Engineer: What is the target, and where is the site?

Analyst: It is an unannotated protein from an unclassified Lentimonas, possibly a single domain of it. The site is a mostly helical surface with adjoining loops.

Engineer: The target sequence is: MCFSASADEHGHEHEDTPLAEEMSAMGKPFKMLSRTFKKTPDPAKNAEYVAWAETFLKHTKLSAQYTPALVEKLEPAEQKKMEAAYQVAIKESVKTAEQLVVALKAEDYATAKKLLADLNSQKKKGHGKFQEDED

The starting binder, a nanobody, is: QVQLVETGGGSVQAGDSLTLSCAASERIDDLVSVGWYRQVPGKEREPVAALRIISGSTNYADSVEGRFTISRDNAKNTMYLRMSSLKPEDTAVYYCAAKADGFMGPGLMYWGQGTQVTVSS

Co-folded model of the target and the binder:
Amino acid sequence: MCFSASADEHGHEHEDTPLAEEMSAMGKPFKMLSRTFKKTPDPAKNAEYVAWAETFLKHTKLSAQYTPALVEKLEPAEQKKMEAAYQVAIKESVKTAEQLVVALKAEDYATAKKLLADLNSQKKKGHGKFQEDED
Amino acid sequence: QVQLVETGGGSVQAGDSLTLSCAASERIDDLVSVGWYRQVPGKEREPVAALRIISGSTNYADSVEGRFTISRDNAKNTMYLRMSSLKPEDTAVYYCAAKADGFMGPGLMYWGQGTQVTVSS
């Protein structure tokens, strides 16, 4: 069956985890900011942009305390490598999110747009490494 | 965070058609995938149909392929399962499901409360 993953006889298909909660909590404000910054942002709404970025940052920091569920399916040596790669990736996102909050508080939208592009690149790289493909 | 509400279940005769609807509380375009599962009492919930939002690709359980069609209407924020040539073996509670978009890992899976479909021979 295609959308539950190929390992369902082992009980390793999608299970909601604390990390999935954090990733969903990051996903929504990221989508809102991305949609806004595809257009010219309205400075009168800047408090809303800051609130979205602060929510994103909060949950990015919380995500650092977890390990992706995919790691449990790997050989032990590969588990250690994947855990280290995840920590590098999530800490990079924390740093980029911190810079984004600062840029938005300063209403520096050129910098904010660049930082959102950086986060999008980080999202795509992480999706390829830390998420199982679905058919 | 995402609420899903199924409608359209009921009792029908073998060979009949029935369409299930699932209204979502958030934009379907913001989800990764949507789908339908079913559960017969005493058995595990099994996947029936899935639709990946970005690619538009669909997948079906072997037992329903050719008879069931998943689709969506973005304007109504609703997805559908059109079931034709129904068999008594299709009798189950049907659940609408959606997978939220995560940042760099999988997001949460959301479920509806289910709707009963009963197919009499």

Analyst: Every structure and effect here is a prediction, and none rests on binding measurements. Numbering runs sequentially along each chain, not by an antibody scheme. Initially, the binder's CDR3 loop lays F103, M104 and L108 against the helices, while its E26, D30 and D101 pair with positive target residues. Each trial edits the template, meaning the best design so far, and is compared with it.

Engineer: What does K99Q/F103E do in CDR3?

Analyst: It is predicted to bind far worse, so the template stays. Binder K99 forms a salt bridge with target E134, and F103 nestles among target M26, F30, F56 and L119. The variant cannot be placed reliably. A carboxylate in that greasy pocket is probably costly, though removing the lysine may also matter.

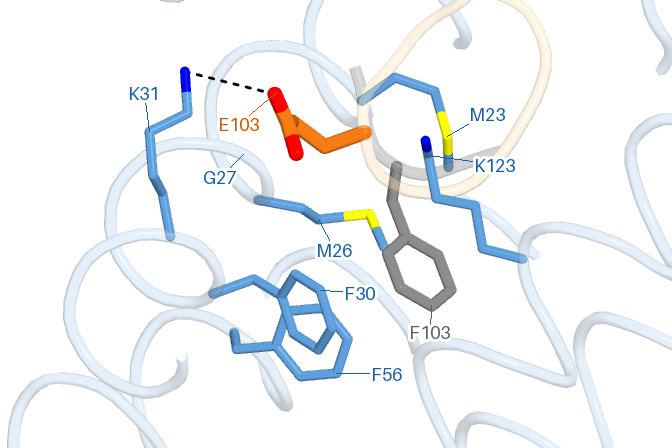
Binder edit F103E near target M26, F30 and F56, with the old side chain gray, the new one orange and target residues blue. In every panel, a dashed line is a polar contact in that particular model; the text follows the consensus of the predictions, so the two can differ.

Engineer: And R52Y/G107D, in CDR2 and CDR3?

Analyst: The modelled interface deteriorates sharply, and both edits are dropped. Binder R52 rests against target E134, and G107 grazes target D16, A20 and S24. No dependable arrangement emerges for the variant. Aspartate might crowd the loop or repel target D16, but its effect cannot be separated from the tyrosine's.

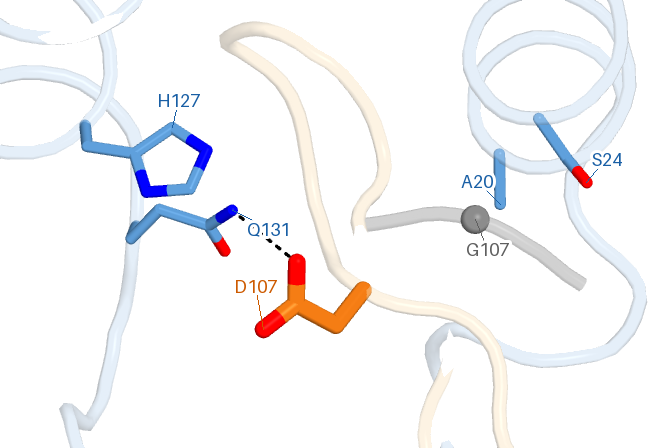
Binder edit G107D with target A20, S24, H127 and Q131.

Engineer: How about S55D/K99R?

Analyst: Predicted binding is about the same, so the template is unchanged. Binder position 55, in CDR2, has no lasting contact either way. R99 preserves the positive charge and the bridge to target E134, and both it and binder M109 now touch target F3, without evident benefit.

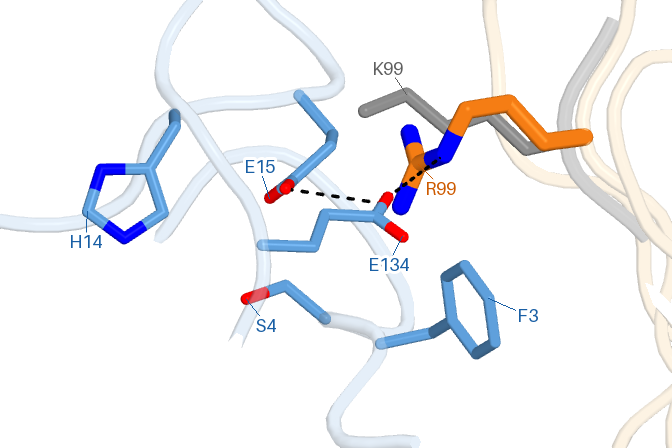
Binder edit K99R with target F3, H14 and E134.

Engineer: What comes of G105F/P106N in CDR3?

Analyst: By the model, it is about as likely to bind, and it is not kept. Where glycine offers little contact, F105 reaches target L19, M23, P68 and F130, while N106 adds a backbone hydrogen bond to target Q131. Losses elsewhere may offset this, including binder E26's bridge to target K28 and F103's backbone bond to target M23.

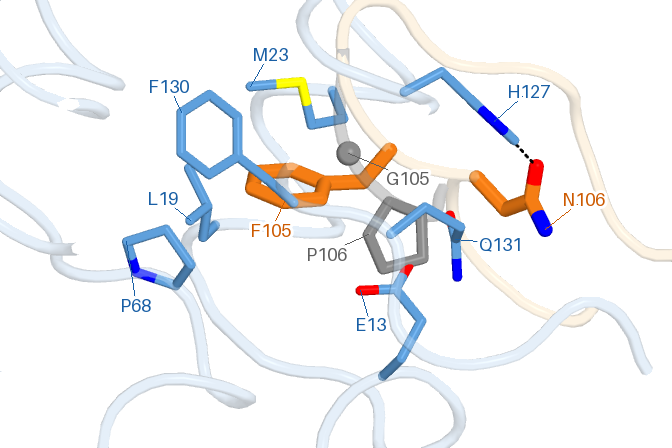
Binder edits G105F/P106N with target L19, M23, F130 and Q131.

Engineer: What about R27Y/N59D, in CDR1 and CDR2?

Analyst: This is expected to be a weaker binder and is set aside. Binder R27 sits near a like charge, target R35, and N59 skims target C2, but neither replacement holds a contact. The binder shifts, with its D30 trading target R35 for K123 and its D101 losing that lysine. Disturbing these pairings may outweigh any relief from repulsion.

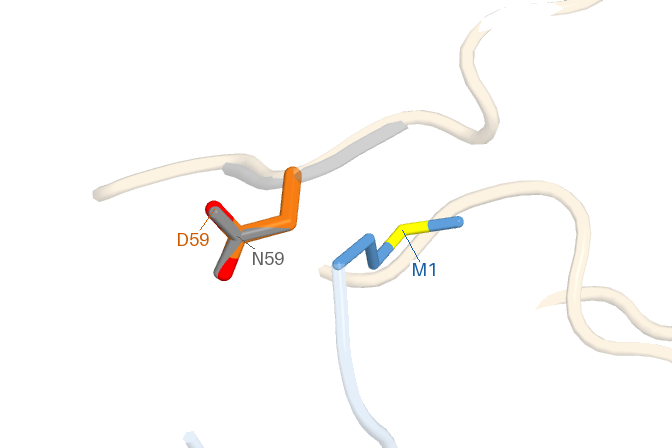
Binder edit N59D near target M1, with the old binder laid onto the new pose.

Engineer: And D30E alone, in CDR1?

Analyst: That edit is predicted to weaken binding, so aspartate stays. The longer glutamate retains the bridge to target R35 and adds one to target K31. The contacts do not explain the result, which cautions against judging a design by its salt bridges alone.

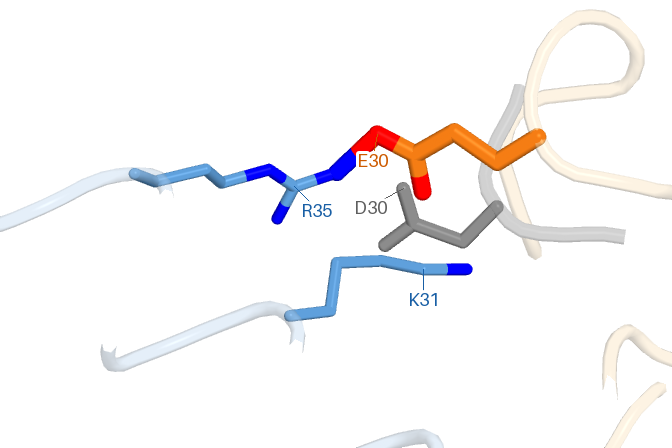
Binder edit D30E with target K31 and R35.

Engineer: How does G105I/M109L fare in CDR3?

Analyst: The modelled interface improves, and this becomes the template. I105 lies against target L19, M23 and F130, a hydrophobic patch that glycine has no side chain to cover. L109 keeps the backbone bond to target D16 and adds contact with target F3. Covering the patch plausibly helps, but neither edit is isolated, and phenylalanine reaches it in the earlier pair without a net gain.

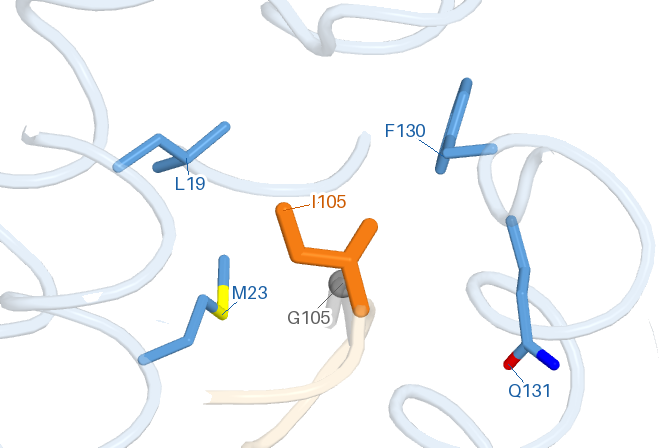
Binder edit G105I with target L19, M23 and F130.

Engineer: What happens with D101Y/F103E?

Analyst: It is far less likely to bind, by the model, and is discarded. Binder D101 bridges target K31 and K123, which neutral tyrosine cannot do, and F103 again gives up its ring for a charge. The variant has no trustworthy placement. Both trials containing F103E fare very badly, though neither tests it alone.

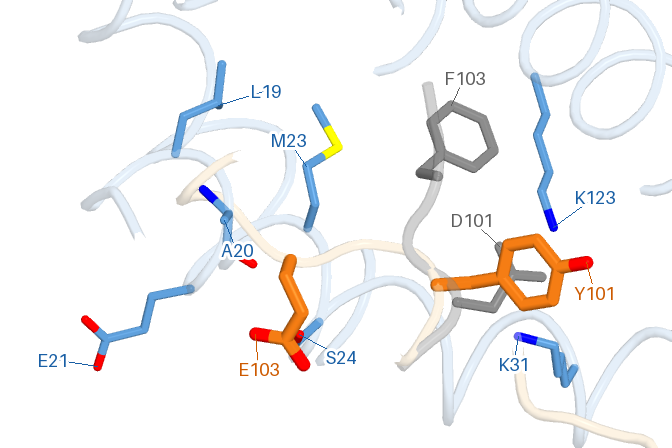
Binder edits D101Y/F103E laid onto the earlier pose, with target M23, K31 and K123.

Engineer: And L108Y, further along CDR3?

Analyst: It is predicted to bind worse, so leucine remains. Both residues contact target D16, A20 and E21 and make a backbone bond to target S24. Elsewhere, binder F103 loses target S93 and L109 loses target F3, suggesting that the larger ring subtly reseats the loop.

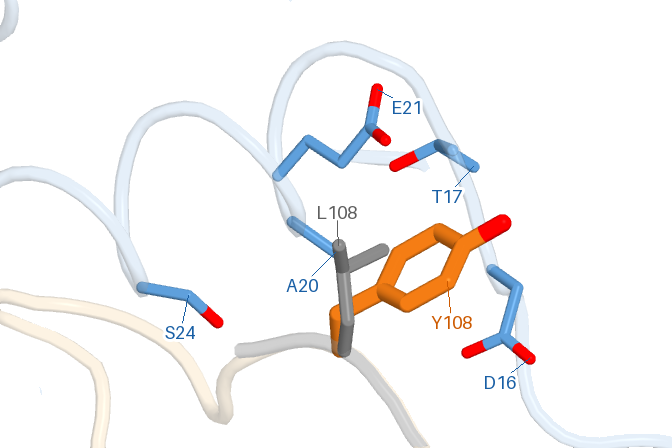
Binder edit L108Y with target D16, A20, E21 and S24.

Engineer: What does E26G/A98I do, in CDR1 and CDR3?

Analyst: A much weaker binder is expected, and the template stands. Binder E26 only brushes target K28, as A98 does target F3, and the variant's position is too uncertain to read. Such light contacts do not explain the drop. Glycine might loosen CDR1, or isoleucine might crowd the base of CDR3.

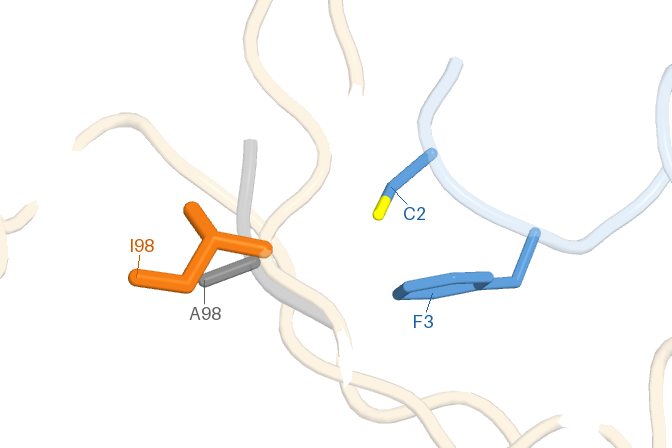
Binder edit A98I laid onto the earlier pose, with target C2 and F3.

Engineer: How about the neighbouring A97N?

Analyst: The modelled interface is no better or worse overall, and alanine is retained. Unlike A97, the polar asparagine does not stay against target F3. The binder shifts, and its Y37 and L109 leave that ring too, so contact there seems dispensable.

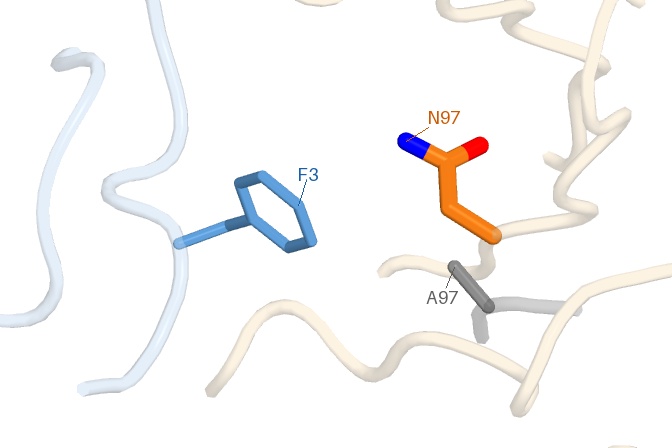
Binder edit A97N with target F3.

Engineer: What about K99R by itself?

Analyst: It is predicted to strengthen binding and joins the template. K99 has no stable partner at this stage, whereas R99, in a shifted pose, leans on target H14 and bridges target D16. Arginine's broad charged head probably suits this acidic loop. The earlier neutral trial includes S55D and uses a different template, so context appears to matter.

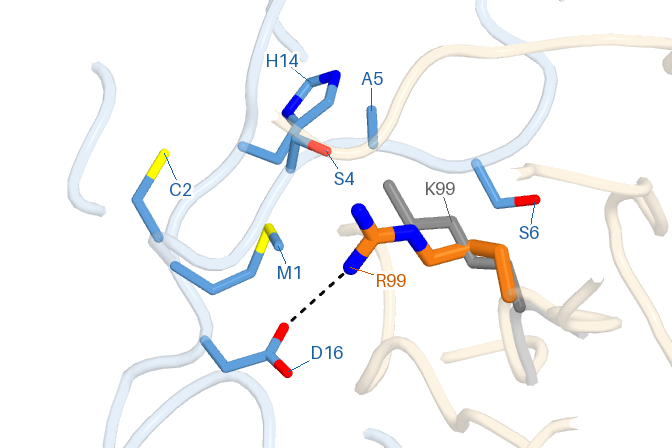
Binder edit K99R with target H14 and D16.

Engineer: And P106V/L108P?

Analyst: Expected binding hardly changes, and neither edit is adopted. V106 keeps proline's contacts with target H14 and Q131 and adds a backbone bond to the latter. P108 retains leucine's packing but, having no backbone NH, loses the bond to target S24. The gain and loss may cancel.

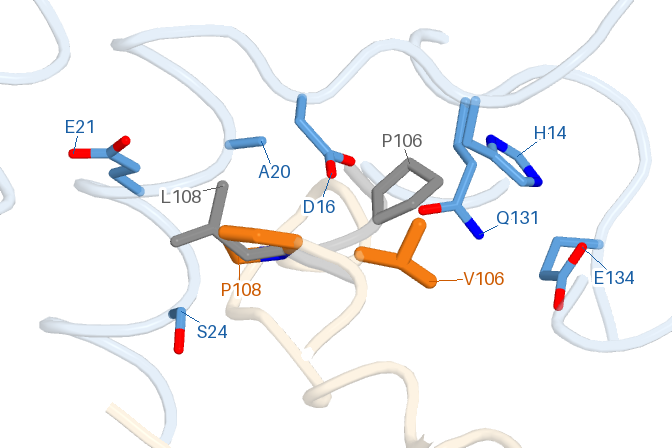
Binder edits P106V/L108P with target H14, A20, S24 and Q131.

Engineer: What comes of S33R/M104F, in CDR1 and CDR3?

Analyst: The pair is predicted to bind better and is carried forward. R33 exchanges serine's hydrogen bond to the backbone of target S6 for a bridge to target E13. F104 loses methionine's backbone bond to target H127 but keeps its packing and also reaches target M23, Y86, Q122 and K123. As the binder shifts, its E26 regains the bridge to target K28. Charge pairing and fuller packing could both contribute.

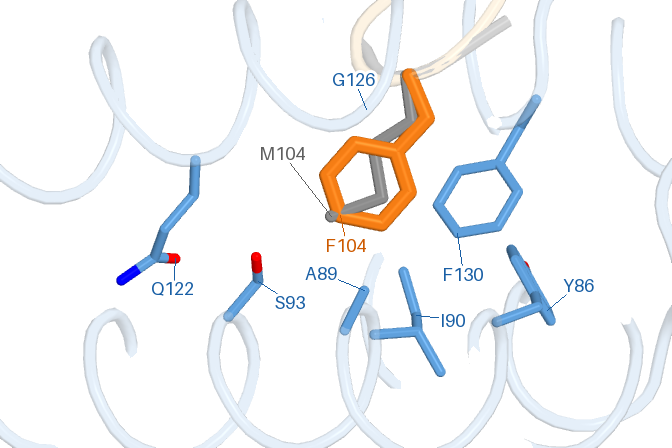
Binder edit M104F with target Y86, A89, I90 and F130.

Engineer: How does F103L/L109I fare?

Analyst: The modelled interface deteriorates, so the template holds. L103 still touches target M26 and F56 and picks up M23, but loses target F30, L119 and the backbone bond to H127. I109 matches leucine's contacts, which suggests, without proving, that the smaller residue at 103 underfills the pocket.

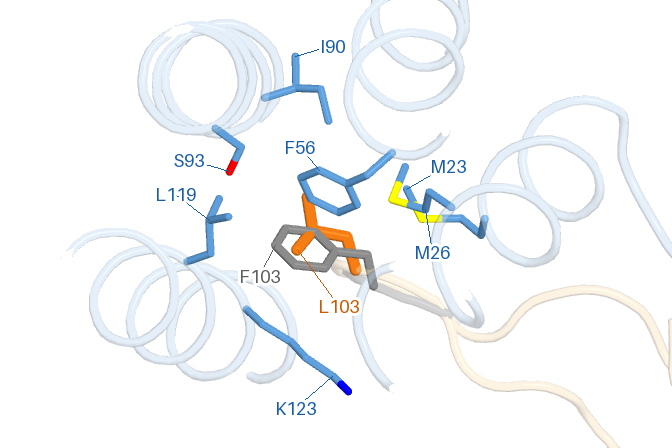
Binder edit F103L with target M23, M26, F56 and L119.

Engineer: What happens with F104M/L109R?

Analyst: By the model, it is less likely to bind, and it is not retained. M104 recovers the backbone bond to target H127 but gives up target Y86, Q122, K123 and F130. R109 bridges target E13 but loses the backbone bond to target D16, while binder R99 loses its own bridge to E13. Thinner packing or competition between arginines could be responsible.

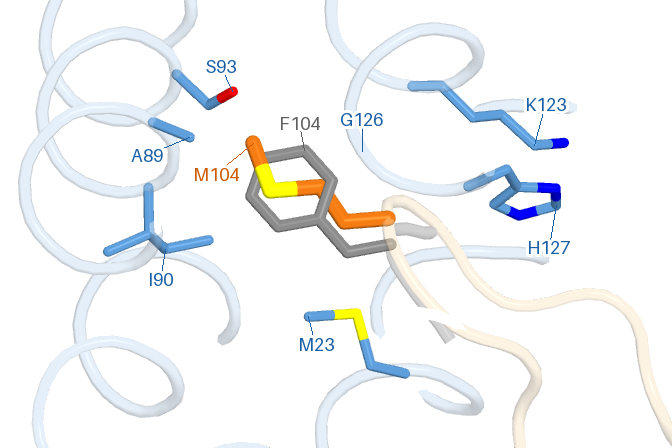
Binder edit F104M with target A89, I90, K123 and H127.

Engineer: And R27D/I54S, in CDR1 and CDR2?

Analyst: These edits are predicted to weaken binding and are left out. Binder R27 lies against target R35 despite their like charges, while D27 scarcely reaches it and forms no bridge. Position 54 only grazes target D135 either way. Arginine's length may be worth more here than an opposite charge, though I54S could contribute.

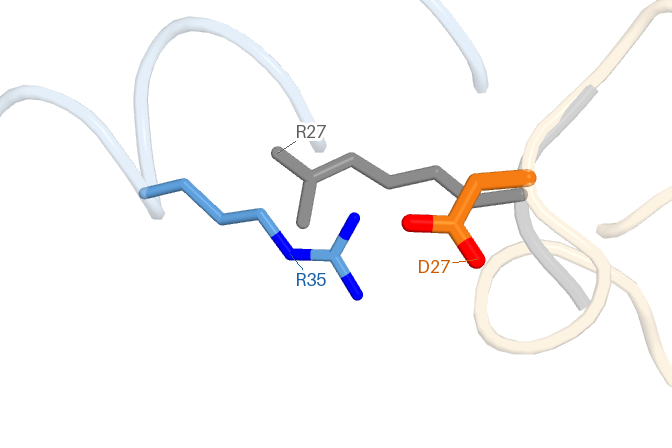
Binder edit R27D with target R35.

Engineer: What does G102H/I105M do in CDR3?

Analyst: It is expected to be a far weaker binder and is rejected. G102 passes close to target M23, G27 and K123, and I105 covers the patch around target L19. With no credible geometry for the variant, the cause is uncertain. Histidine may not fit where glycine does, or flexible methionine may pack less well.

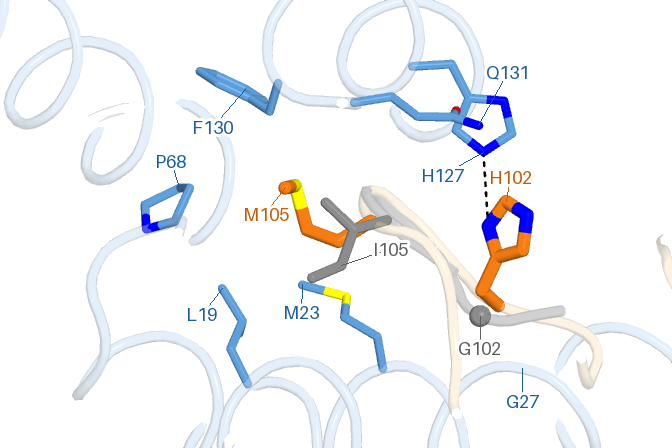
Binder edits G102H/I105M with target L19, M23, G27 and F130.

Engineer: Which design comes out best overall?

Analyst: The one carrying S33R/K99R/M104F/G105I/M109L, which is predicted to bind far better than the start and has a confidently modelled interface. Its sequence is: QVQLVETGGGSVQAGDSLTLSCAASERIDDLVRVGWYRQVPGKEREPVAALRIISGSTNYADSVEGRFTISRDNAKNTMYLRMSSLKPEDTAVYYCAARADGFFIPGLLYWGQGTQVTVSS

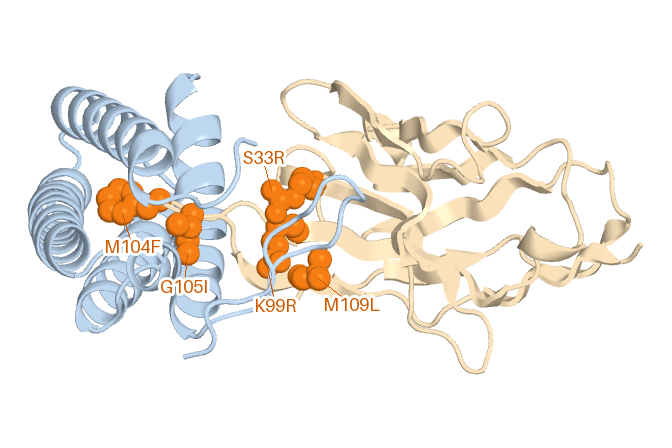
The whole final complex, with the target pale blue, the binder pale orange and side chains that differ from the start as orange spheres.

Engineer: So what does this target want from a binder?

Analyst: The predictions favor a hydrophobic CDR3 core against the helices. That means phenylalanine at 103 for the pocket around target F30 and F56, another at 104 reaching target Y86 and F130, isoleucine at 105, and leucines at 108 and 109 that also bond through their backbones. Around this core they favor matched charges, with binder R33 and R99 facing the acidic loop at target E13 and D16, and binder E26, D30 and D101 facing target K28, K31, R35 and K123.

They disfavor glutamate at binder position 30 and tyrosine at 108. Less certainly, because the evidence comes from paired edits, they argue against a charged or smaller residue at 103, replacing the glycines at 102 and 107, or removing R27 merely because it neighbours a like charge.